# Antibody side-chain replacements against the PI-PLC X-box domain of inactive phospholipase C-like protein 2

The binding site on the PI-PLC X-box domain of mouse inactive phospholipase C-like protein 2 posed a mixed chemical problem. Its helices and loops presented aromatic rings among several lysines and a glutamate, so an antibody Fv had to cover nonpolar surface while accommodating both kinds of charge. All structures and binding outcomes were computational estimates, and none was measured.

Target sequence: QDMKQPLSHYFINSSHNTYLIEDQFRGPSDITGYIRALKMGCRSVELDVWDGPDNEPVIYTGHTMTSQIVFRSVIDIINKYAFFASEYPLILCLENHCSIKQQKVMVQHMKKILGDKLYTTSPNMEESYLPSPDVLKGKILIKAK

Starting Fv: VH: QVQLQESGPGLVKPSETLSLTCTVSGFSSGPIAIHWVRQAPGKGLEWLGVIVEDGDKGYNTPFTSRLTISVDTSKNQFSLKLSSVTAADTAVYYCARRLAGIIRHWGQGTLVTVSS VL: EIVLTQSPDFQSVTPKEKVTITCRASQSVGSNLHWYQQKPDQSPKLLIKHISELLSGIPSRFSGSGSGTDFTLTINSLEAEDAATYYCQQLLLLTSTFGQGTKLEIK

Predicted starting complex, target first:
């Protein structure tokens, strides 16, 4: 789906080795990686979301406990930077590991923070009839893994 | 609806510092990014640098020792300072706003003359 | 640093003729190549973004093409009002470069 997107290589493509990771494989457990990717024009962002403390979902950015960041904070960054470098749609690929309780918190954050940017699909057969990227300008699409 | 206005002195003496301000008005849904471009009389466009409202910035390599670009986010004001100016720095100076990956809006430009 | 070299530097052109301006980048710029028109005493005006996307309000006689390092701006049937200087631009997050410009005059 978004393989070979320019900024999908940000984390995995050795020929474009622009990782922000210092001596840790997945880089600092901080928000700057997402900011940089969005500012560079990536159109797909993967979020590996897990239950966090205080009923706040967290994202692991490197398979270590020191690499988690608050989900809401990443959604804030997405809202701010999604269309900084491009008007074309941004795809959020969610790998959800949250309990049902925290999944509701995820949805609340996405709705409240992204607002009208968040794309809502018709109940029709939209996998065959998704609008072109031009029609979806300024929209953020959610894709489940 | 985005408007850009350059301001500053039109005349600067050699060896002094050229200072310009770009005031940005109008609504923005994300961080503002301002480019500075100049054009010497009868010459082409020369890119000087860029600053994003979040503090990220870049300079054209020949200017890295003399150029400072800054932002005051409380006033939506972007500033350019060019030190140790000579007659070669006489030019029209533009600020221009990046939007969705392109420079869409340009100020009218302001002529700065470097002369004794 | 990426250098953009335009050709020609200057061209005197008969109205209604086709005009081609080239821009060569010292390395690949992907789709980050844009074209501007500048008339005397005016700010530059964006004509084409991302190689070939014509901006709203720009006449359809203007077109852009190319890929990699070689790009072309075409004016299919020159009008008198198209006399101006044209620039290509490469634009990345924290850096940009303009070509040296191509001046078109009417014969």

Residues were numbered sequentially along each chain. Initially, heavy-chain A33 and V52 and light-chain L93 lay against target F84, whose backbone was hydrogen-bonded to those of heavy-chain A100 and G101. Heavy-chain D54 and D56 formed salt bridges with target K39, as did light-chain K49 with target E87. Each mutant was compared with the parent, meaning the best design at that point.

## Heavy-chain R98->I and A100->H

In the mutant with R98->I and A100->H, both in CDR-H3, the predicted hold on the target was probably weaker. Heavy-chain I98 packed against target F84, which the arginine had only grazed. Heavy-chain H100 kept the backbone bond to target F84 and added contact with F83, S86 and E87. These gains did not explain the result, and the parent was retained.

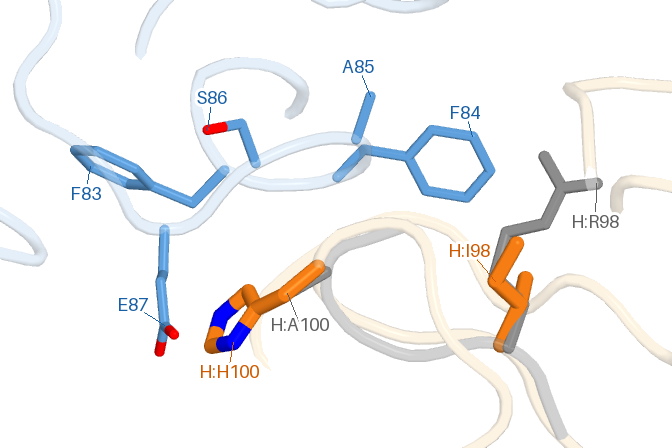
Heavy-chain R98->I and A100->H near target F83 through E87, with old side chains in gray, new ones in orange and target residues in blue. Only one of the repeated predictions is pictured each time, with dashes for its possible hydrogen bonds; the discussion ignores those that don't recur across predictions.

## Heavy-chain G101->I and light-chain L93->W

In predicted binding, the G101->I and L93->W mutant was severely impaired, and it was discarded. Heavy-chain G101 had bonded to the target F84 backbone, while light-chain L93 in CDR-L3 had touched target K39 and F84. No reliable pose emerged for the mutant. Either larger side chain may have crowded the site.

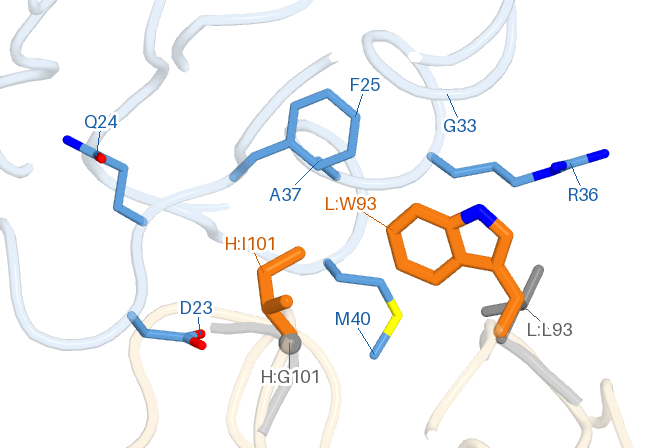
Heavy-chain G101->I and light-chain L93->W near target F25, R36 and M40, with the old binder overlaid on the new pose.

## Heavy-chain R98->Y and G101->W

The computed consequence of R98->Y with G101->W was greatly weakened binding, so neither was kept. Both heavy-chain positions had bordered target F84, through a glancing contact and a backbone bond, respectively. The mutant could not be placed with confidence, possibly because CDR-H3 lacked room for the added rings.

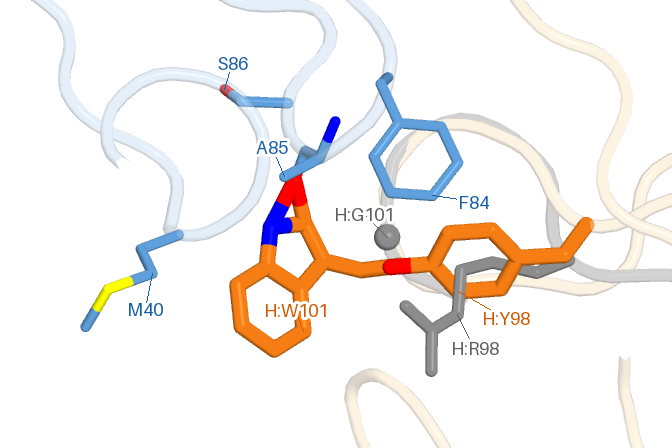
Heavy-chain R98->Y and G101->W with target M40, F84, A85 and S86.

## Heavy-chain V52->A and R98->L

With V52->A and R98->L, the modelled hold on the target was far weaker, and the parent stood. Heavy-chain V52 in CDR-H2 had rested against target F84, and heavy-chain R98 had brushed it. The mutant's binding mode was uncertain. Shortening the valine may have removed support for the ring, although the leucine could also have contributed.

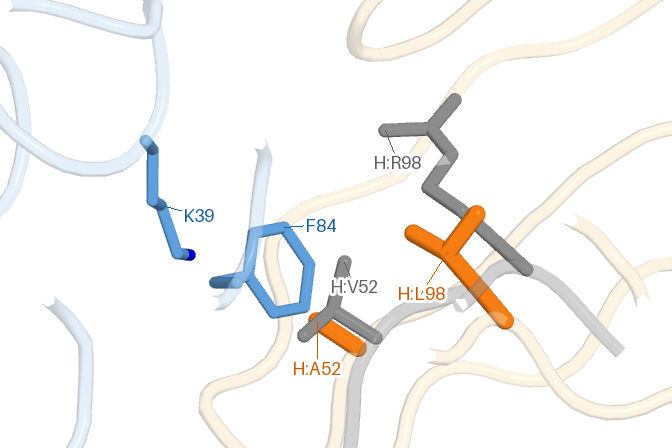
Heavy-chain V52->A and R98->L with target K39 and F84.

## Heavy-chain A100->R

In predicted binding, the A100->R mutant was essentially unchanged, and it was not adopted. Heavy-chain A100 had made a backbone bond with target F84, whereas the arginine lay against target E87. Despite the opposite charges, no salt bridge appeared, and the exchange of contacts seemed roughly even.

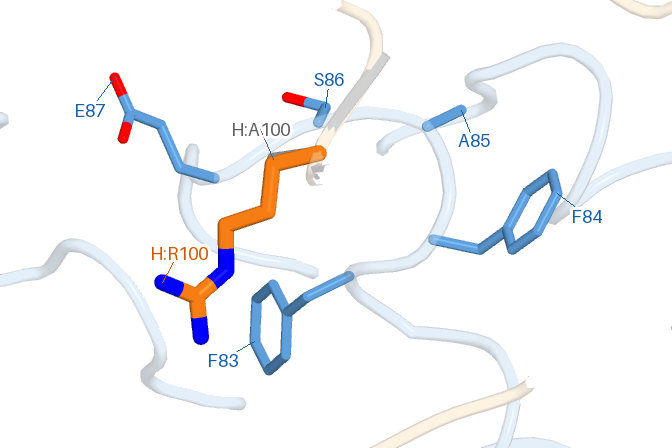
Heavy-chain A100->R beside target F83 through E87.

## Heavy-chain I32->L and light-chain L93->P

The predicted consequence of I32->L with L93->P was weakened binding, and both were dropped. Heavy-chain position 32 had no consistent target contact with either side chain. Light-chain P93 stayed against target K39 but traded F84 for M40, and heavy-chain G101 lost its backbone bond to target F84. Looser engagement of that residue was a plausible cause, although neither replacement was isolated.

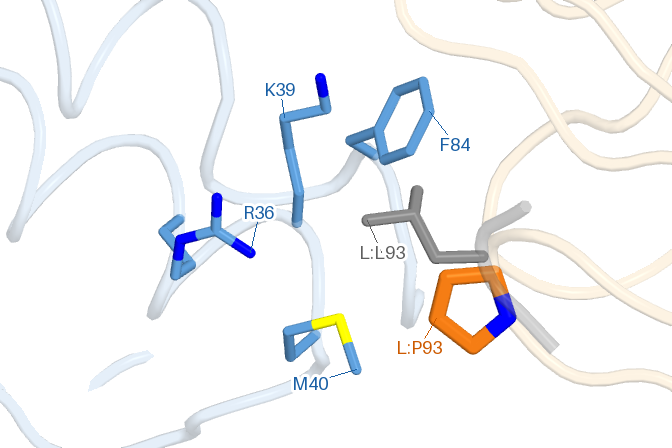
Light-chain L93->P with target R36, K39, M40 and F84.

## Heavy-chain D54->E and G101->Y

In the D54->E and G101->Y mutant, the expected hold on the target was much weaker, so the parent remained. Heavy-chain D54 had paired with target K39 and hydrogen-bonded to target Y81, but the mutant gave no trustworthy pose. A longer acid might have disturbed that geometry. However, the recurring losses with bulky residues at heavy-chain 101 suggested that its backbone bond depended on glycine's small size or flexibility.

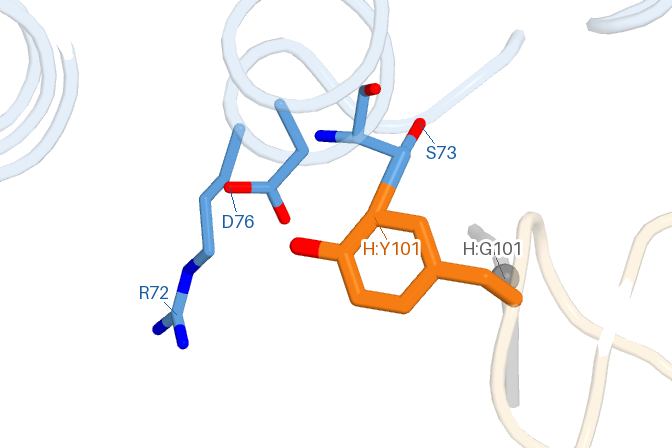
Heavy-chain G101->Y near target R72, S73 and D76, with the old binder overlaid on the new pose.

## Heavy-chain P31->V

In computed binding, the P31->V mutant was slightly improved, and it became the parent. Heavy-chain P31 in CDR-H1 had packed against target K80 and Y81. The valine contacted target Y81 and F84 and formed a backbone hydrogen bond with K80. Proline lacks an amide hydrogen and constrains its loop, so removing it plausibly allowed this bond. The heavy-chain S29 backbone also bonded to target K117.

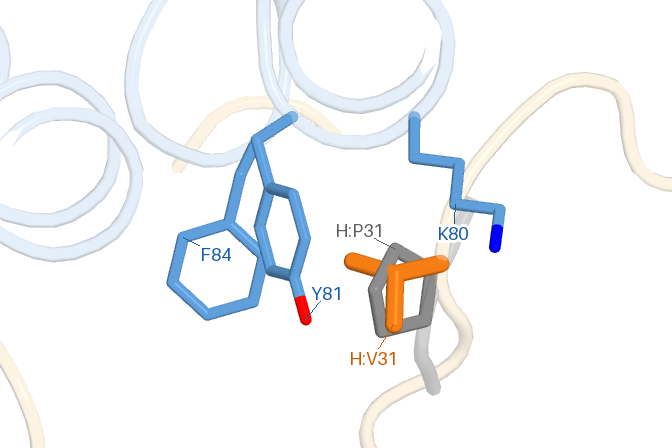
Heavy-chain P31->V with target K80, Y81 and F84.

## Heavy-chain R98->Q and light-chain L93->P

The modelled result of R98->Q with L93->P was preserved binding, and the parent was kept. Heavy-chain R98 had packed against target F84 in this parent, whereas the glutamine scarcely reached it. Light-chain position 93 touched target M40 either way. Heavy-chain A100 regained its backbone bond with target F84, perhaps offsetting the lost bond between heavy-chain S29 and target K117.

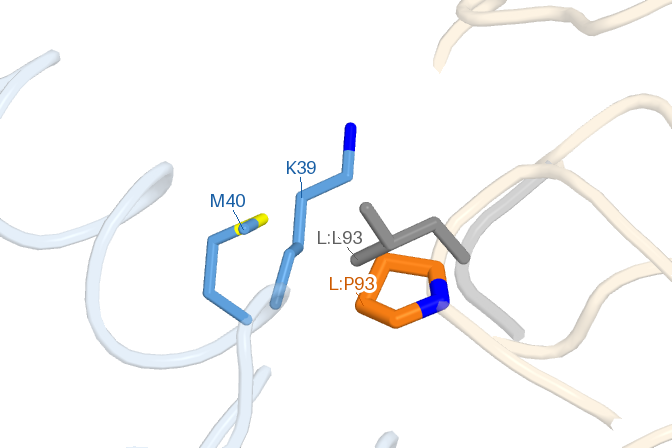
Light-chain L93->P beside target K39 and M40.

## Heavy-chain G30->D and A100->R

With G30->D and A100->R, the predicted hold on the target was stronger, and both were carried forward. Heavy-chain G30 had only skimmed target K80, but the aspartate formed a salt bridge with target K117. Heavy-chain position 100, previously against target S86 and E87, kept the E87 contact and made backbone bonds with F83 and F84. Heavy-chain E53 also paired with target K80. Because A100->R alone had been neutral in an earlier parent, the aspartate was the likelier contributor, although cooperation remained possible.

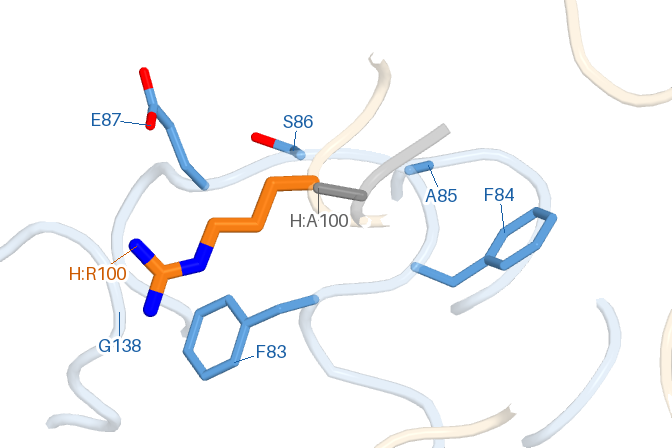
Heavy-chain A100->R with target F83 through E87 and G138.

## Heavy-chain V31->I and light-chain K49->H

In predicted binding, the V31->I and K49->H mutant was impaired, and it was set aside. Heavy-chain I31 reproduced the valine's contacts. The light-chain framework residue K49 had formed a salt bridge with target E87, which the histidine hardly reached. That loss may have outweighed any relief of repulsion from target K137. The pairing of heavy-chain E53 with target K80 also disappeared.

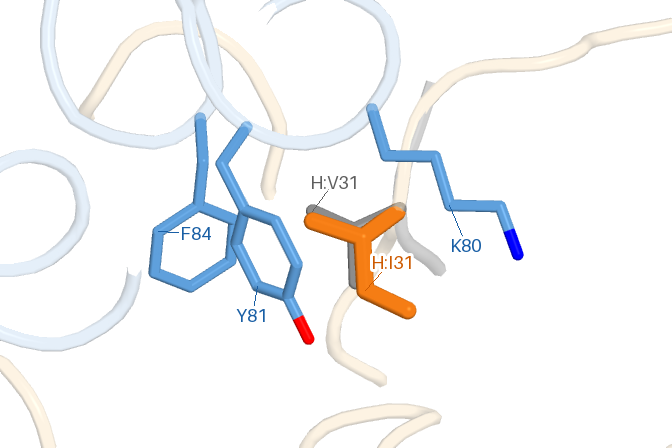
Heavy-chain V31->I with target K80, Y81 and F84.

## Heavy-chain S28->T and light-chain L93->P

The computed consequence of S28->T with L93->P was slightly strengthened binding, making this mutant the parent. Neither residue at heavy-chain 28 steadily touched the target. Light-chain P93 kept the leucine's contact with target F84 but not with K39. The target F84 backbone gained a hydrogen bond from heavy-chain R98 and lost one with heavy-chain R100. These exchanges did not clearly account for the gain.

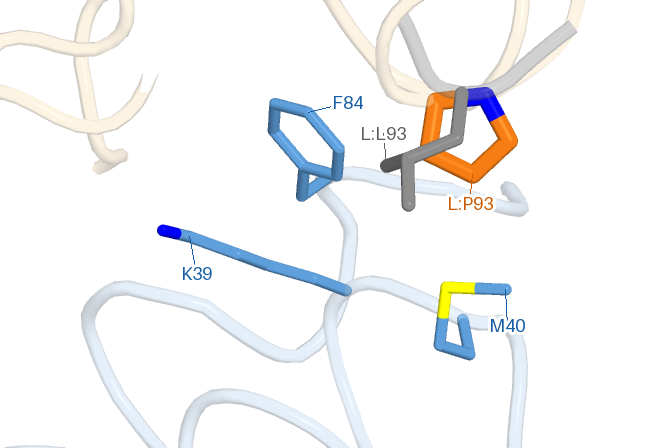
Light-chain L93->P with target K39, M40 and F84.

## Heavy-chain V52->E and D54->Y

In the V52->E and D54->Y mutant, the modelled hold on the target was far weaker, and neither replacement was kept. Heavy-chain E52 retained the valine's contact with target F84 and formed a salt bridge with K39. Heavy-chain Y54 merely rested against target Y81, giving up the aspartate's hydrogen bond and salt bridge, and heavy-chain A33 lost contact with target F84. Moving the acid into a nonpolar position beside the ring apparently could not substitute for the original arrangement.

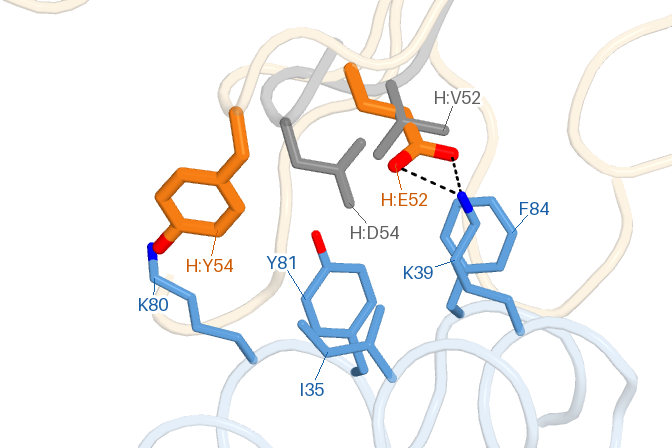
Heavy-chain V52->E and D54->Y with target K39, Y81 and F84.

## Heavy-chain A33->V and R98->Q

In expected binding, the A33->V and R98->Q mutant was improved, and it replaced the parent. Heavy-chain V33 packed against target F84, as the alanine had. Heavy-chain Q98 kept the arginine's bond to the target F84 backbone but no longer packed against that residue, nor did heavy-chain V31 or light-chain P93. The larger V33 may have fitted the ring more snugly, but its effect was not separated from the glutamine's.

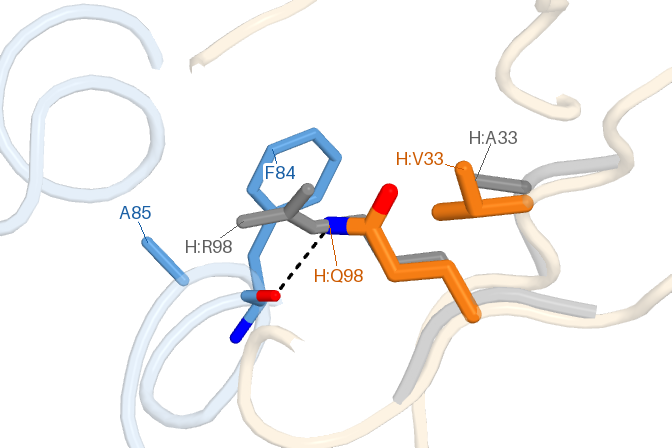
Heavy-chain A33->V and R98->Q beside target F84 and A85.

## Heavy-chain S29->T and V31->P

The predicted result of S29->T with V31->P was weakened binding, so the parent stayed. Heavy-chain T29 lost the serine's hydrogen bond to target K117. Heavy-chain P31 still touched target K80 and Y81 and added F84, but lacked the backbone bond to K80. The salt bridge from heavy-chain D30 and the bonds from heavy-chain Q98 and R100 to the target backbone also vanished. This was consistent with the earlier advantage of valine over proline, although the threonine may have contributed.

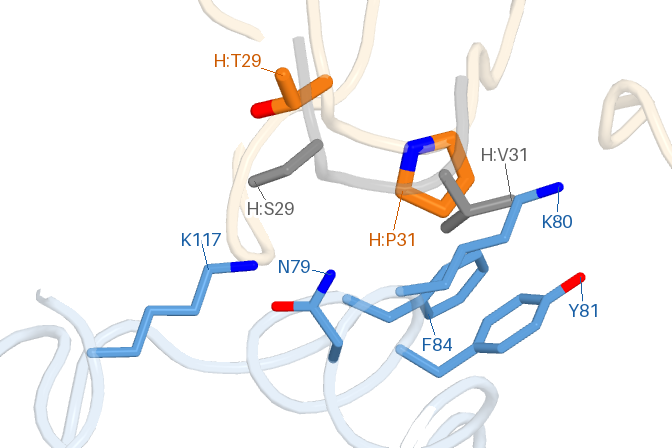
Heavy-chain S29->T and V31->P with target K80, Y81, F84 and K117.

## Light-chain P93->L

In the P93->L mutant, the computed hold on the target was about the same, and the proline was retained. Light-chain P93 had touched target M40, whereas the leucine reached K39 and F84. The two nonpolar contacts appeared interchangeable, hinting that the earlier shifts accompanying L93->P owed more to its partner replacements.

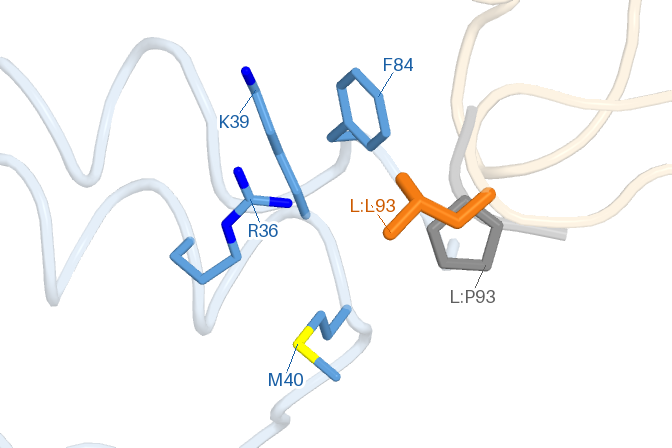
Light-chain P93->L with target R36, K39, M40 and F84.

## Heavy-chain V31->Y and G101->L

In predicted binding, the V31->Y and G101->L mutant was greatly impaired, and it was rejected. Heavy-chain V31 and G101 had made backbone bonds with target K80 and F84, respectively. As with every replacement of this glycine, no dependable pose was found. Crowding at heavy-chain 101 was again a likely cause, though the tyrosine could not be excluded.

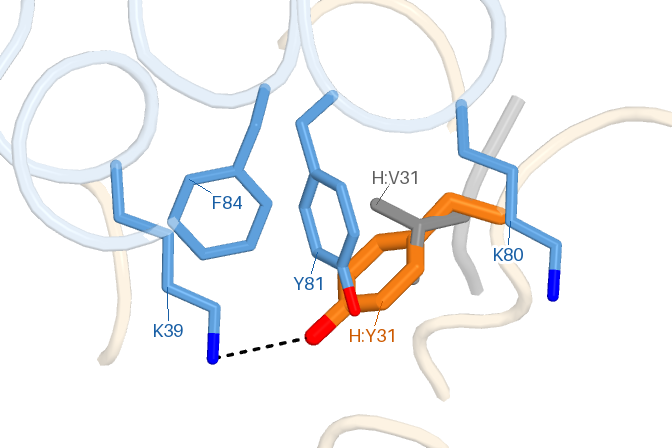
Heavy-chain V31->Y with target K39, K80, Y81 and F84.

## Heavy-chain R100->A and light-chain L92->E

The modelled consequence of R100->A with L92->E was preserved binding, and neither was adopted. Like the arginine, heavy-chain A100 bonded to the target F83 backbone and touched E87, suggesting that the long side chain was dispensable. Light-chain position 92 made no lasting contact in either form. Heavy-chain Q98 lost its bond to target F84 without evident cost.

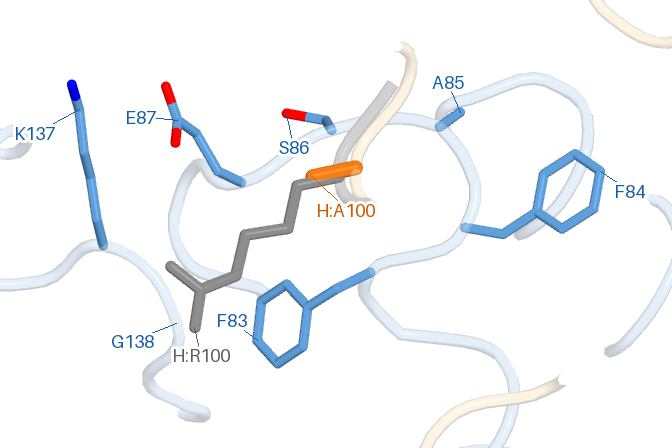
Heavy-chain R100->A with target F83 through E87, K137 and G138.

## Accumulated replacements and site preferences

The best design carried heavy-chain S28->T, G30->D, P31->V, A33->V, R98->Q and A100->R, plus light-chain L93->P. It was predicted to bind far better than the starting Fv, and its interface was modelled with confidence.

Final Fv: VH: QVQLQESGPGLVKPSETLSLTCTVSGFTSDVIVIHWVRQAPGKGLEWLGVIVEDGDKGYNTPFTSRLTISVDTSKNQFSLKLSSVTAADTAVYYCARQLRGIIRHWGQGTLVTVSS VL: EIVLTQSPDFQSVTPKEKVTITCRASQSVGSNLHWYQQKPDQSPKLLIKHISELLSGIPSRFSGSGSGTDFTLTINSLEAEDAATYYCQQLLPLTSTFGQGTKLEIK

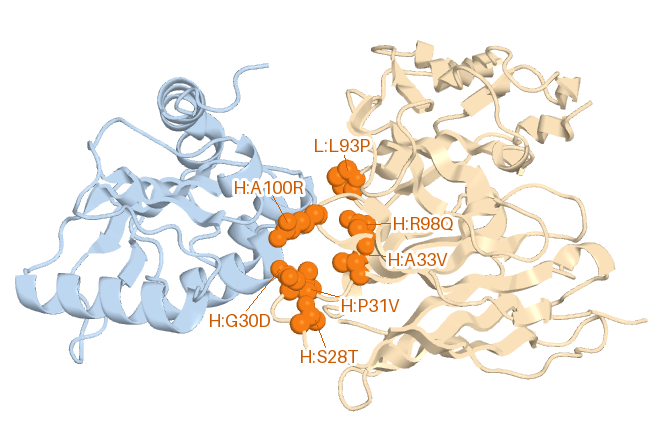
The final complex, with the target in pale blue, the binder in pale orange and side chains that differed from the start as orange spheres.

Overall, the predictions favored compact nonpolar packing around target F84, supplied by valines at heavy-chain 33 and 52. They also favored acids facing the surrounding lysines: heavy-chain D30 at target K117, heavy-chain E53 at target K80, and heavy-chain D54 and D56 at target K39. Light-chain K49 supplied the countercharge for target E87. Backbone hydrogen bonds from heavy-chain 31, 100 and 101 completed the core, with valine preferred over proline at 31 and glycine retained at 101. Heavy-chain 100 accepted alanine or arginine, and light-chain 93 accepted leucine or proline.

Although the evidence came from paired replacements, the predictions argued against removing light-chain K49, shrinking or charging heavy-chain V52, replacing heavy-chain D54 and, most consistently, placing a bulky side chain at heavy-chain 101.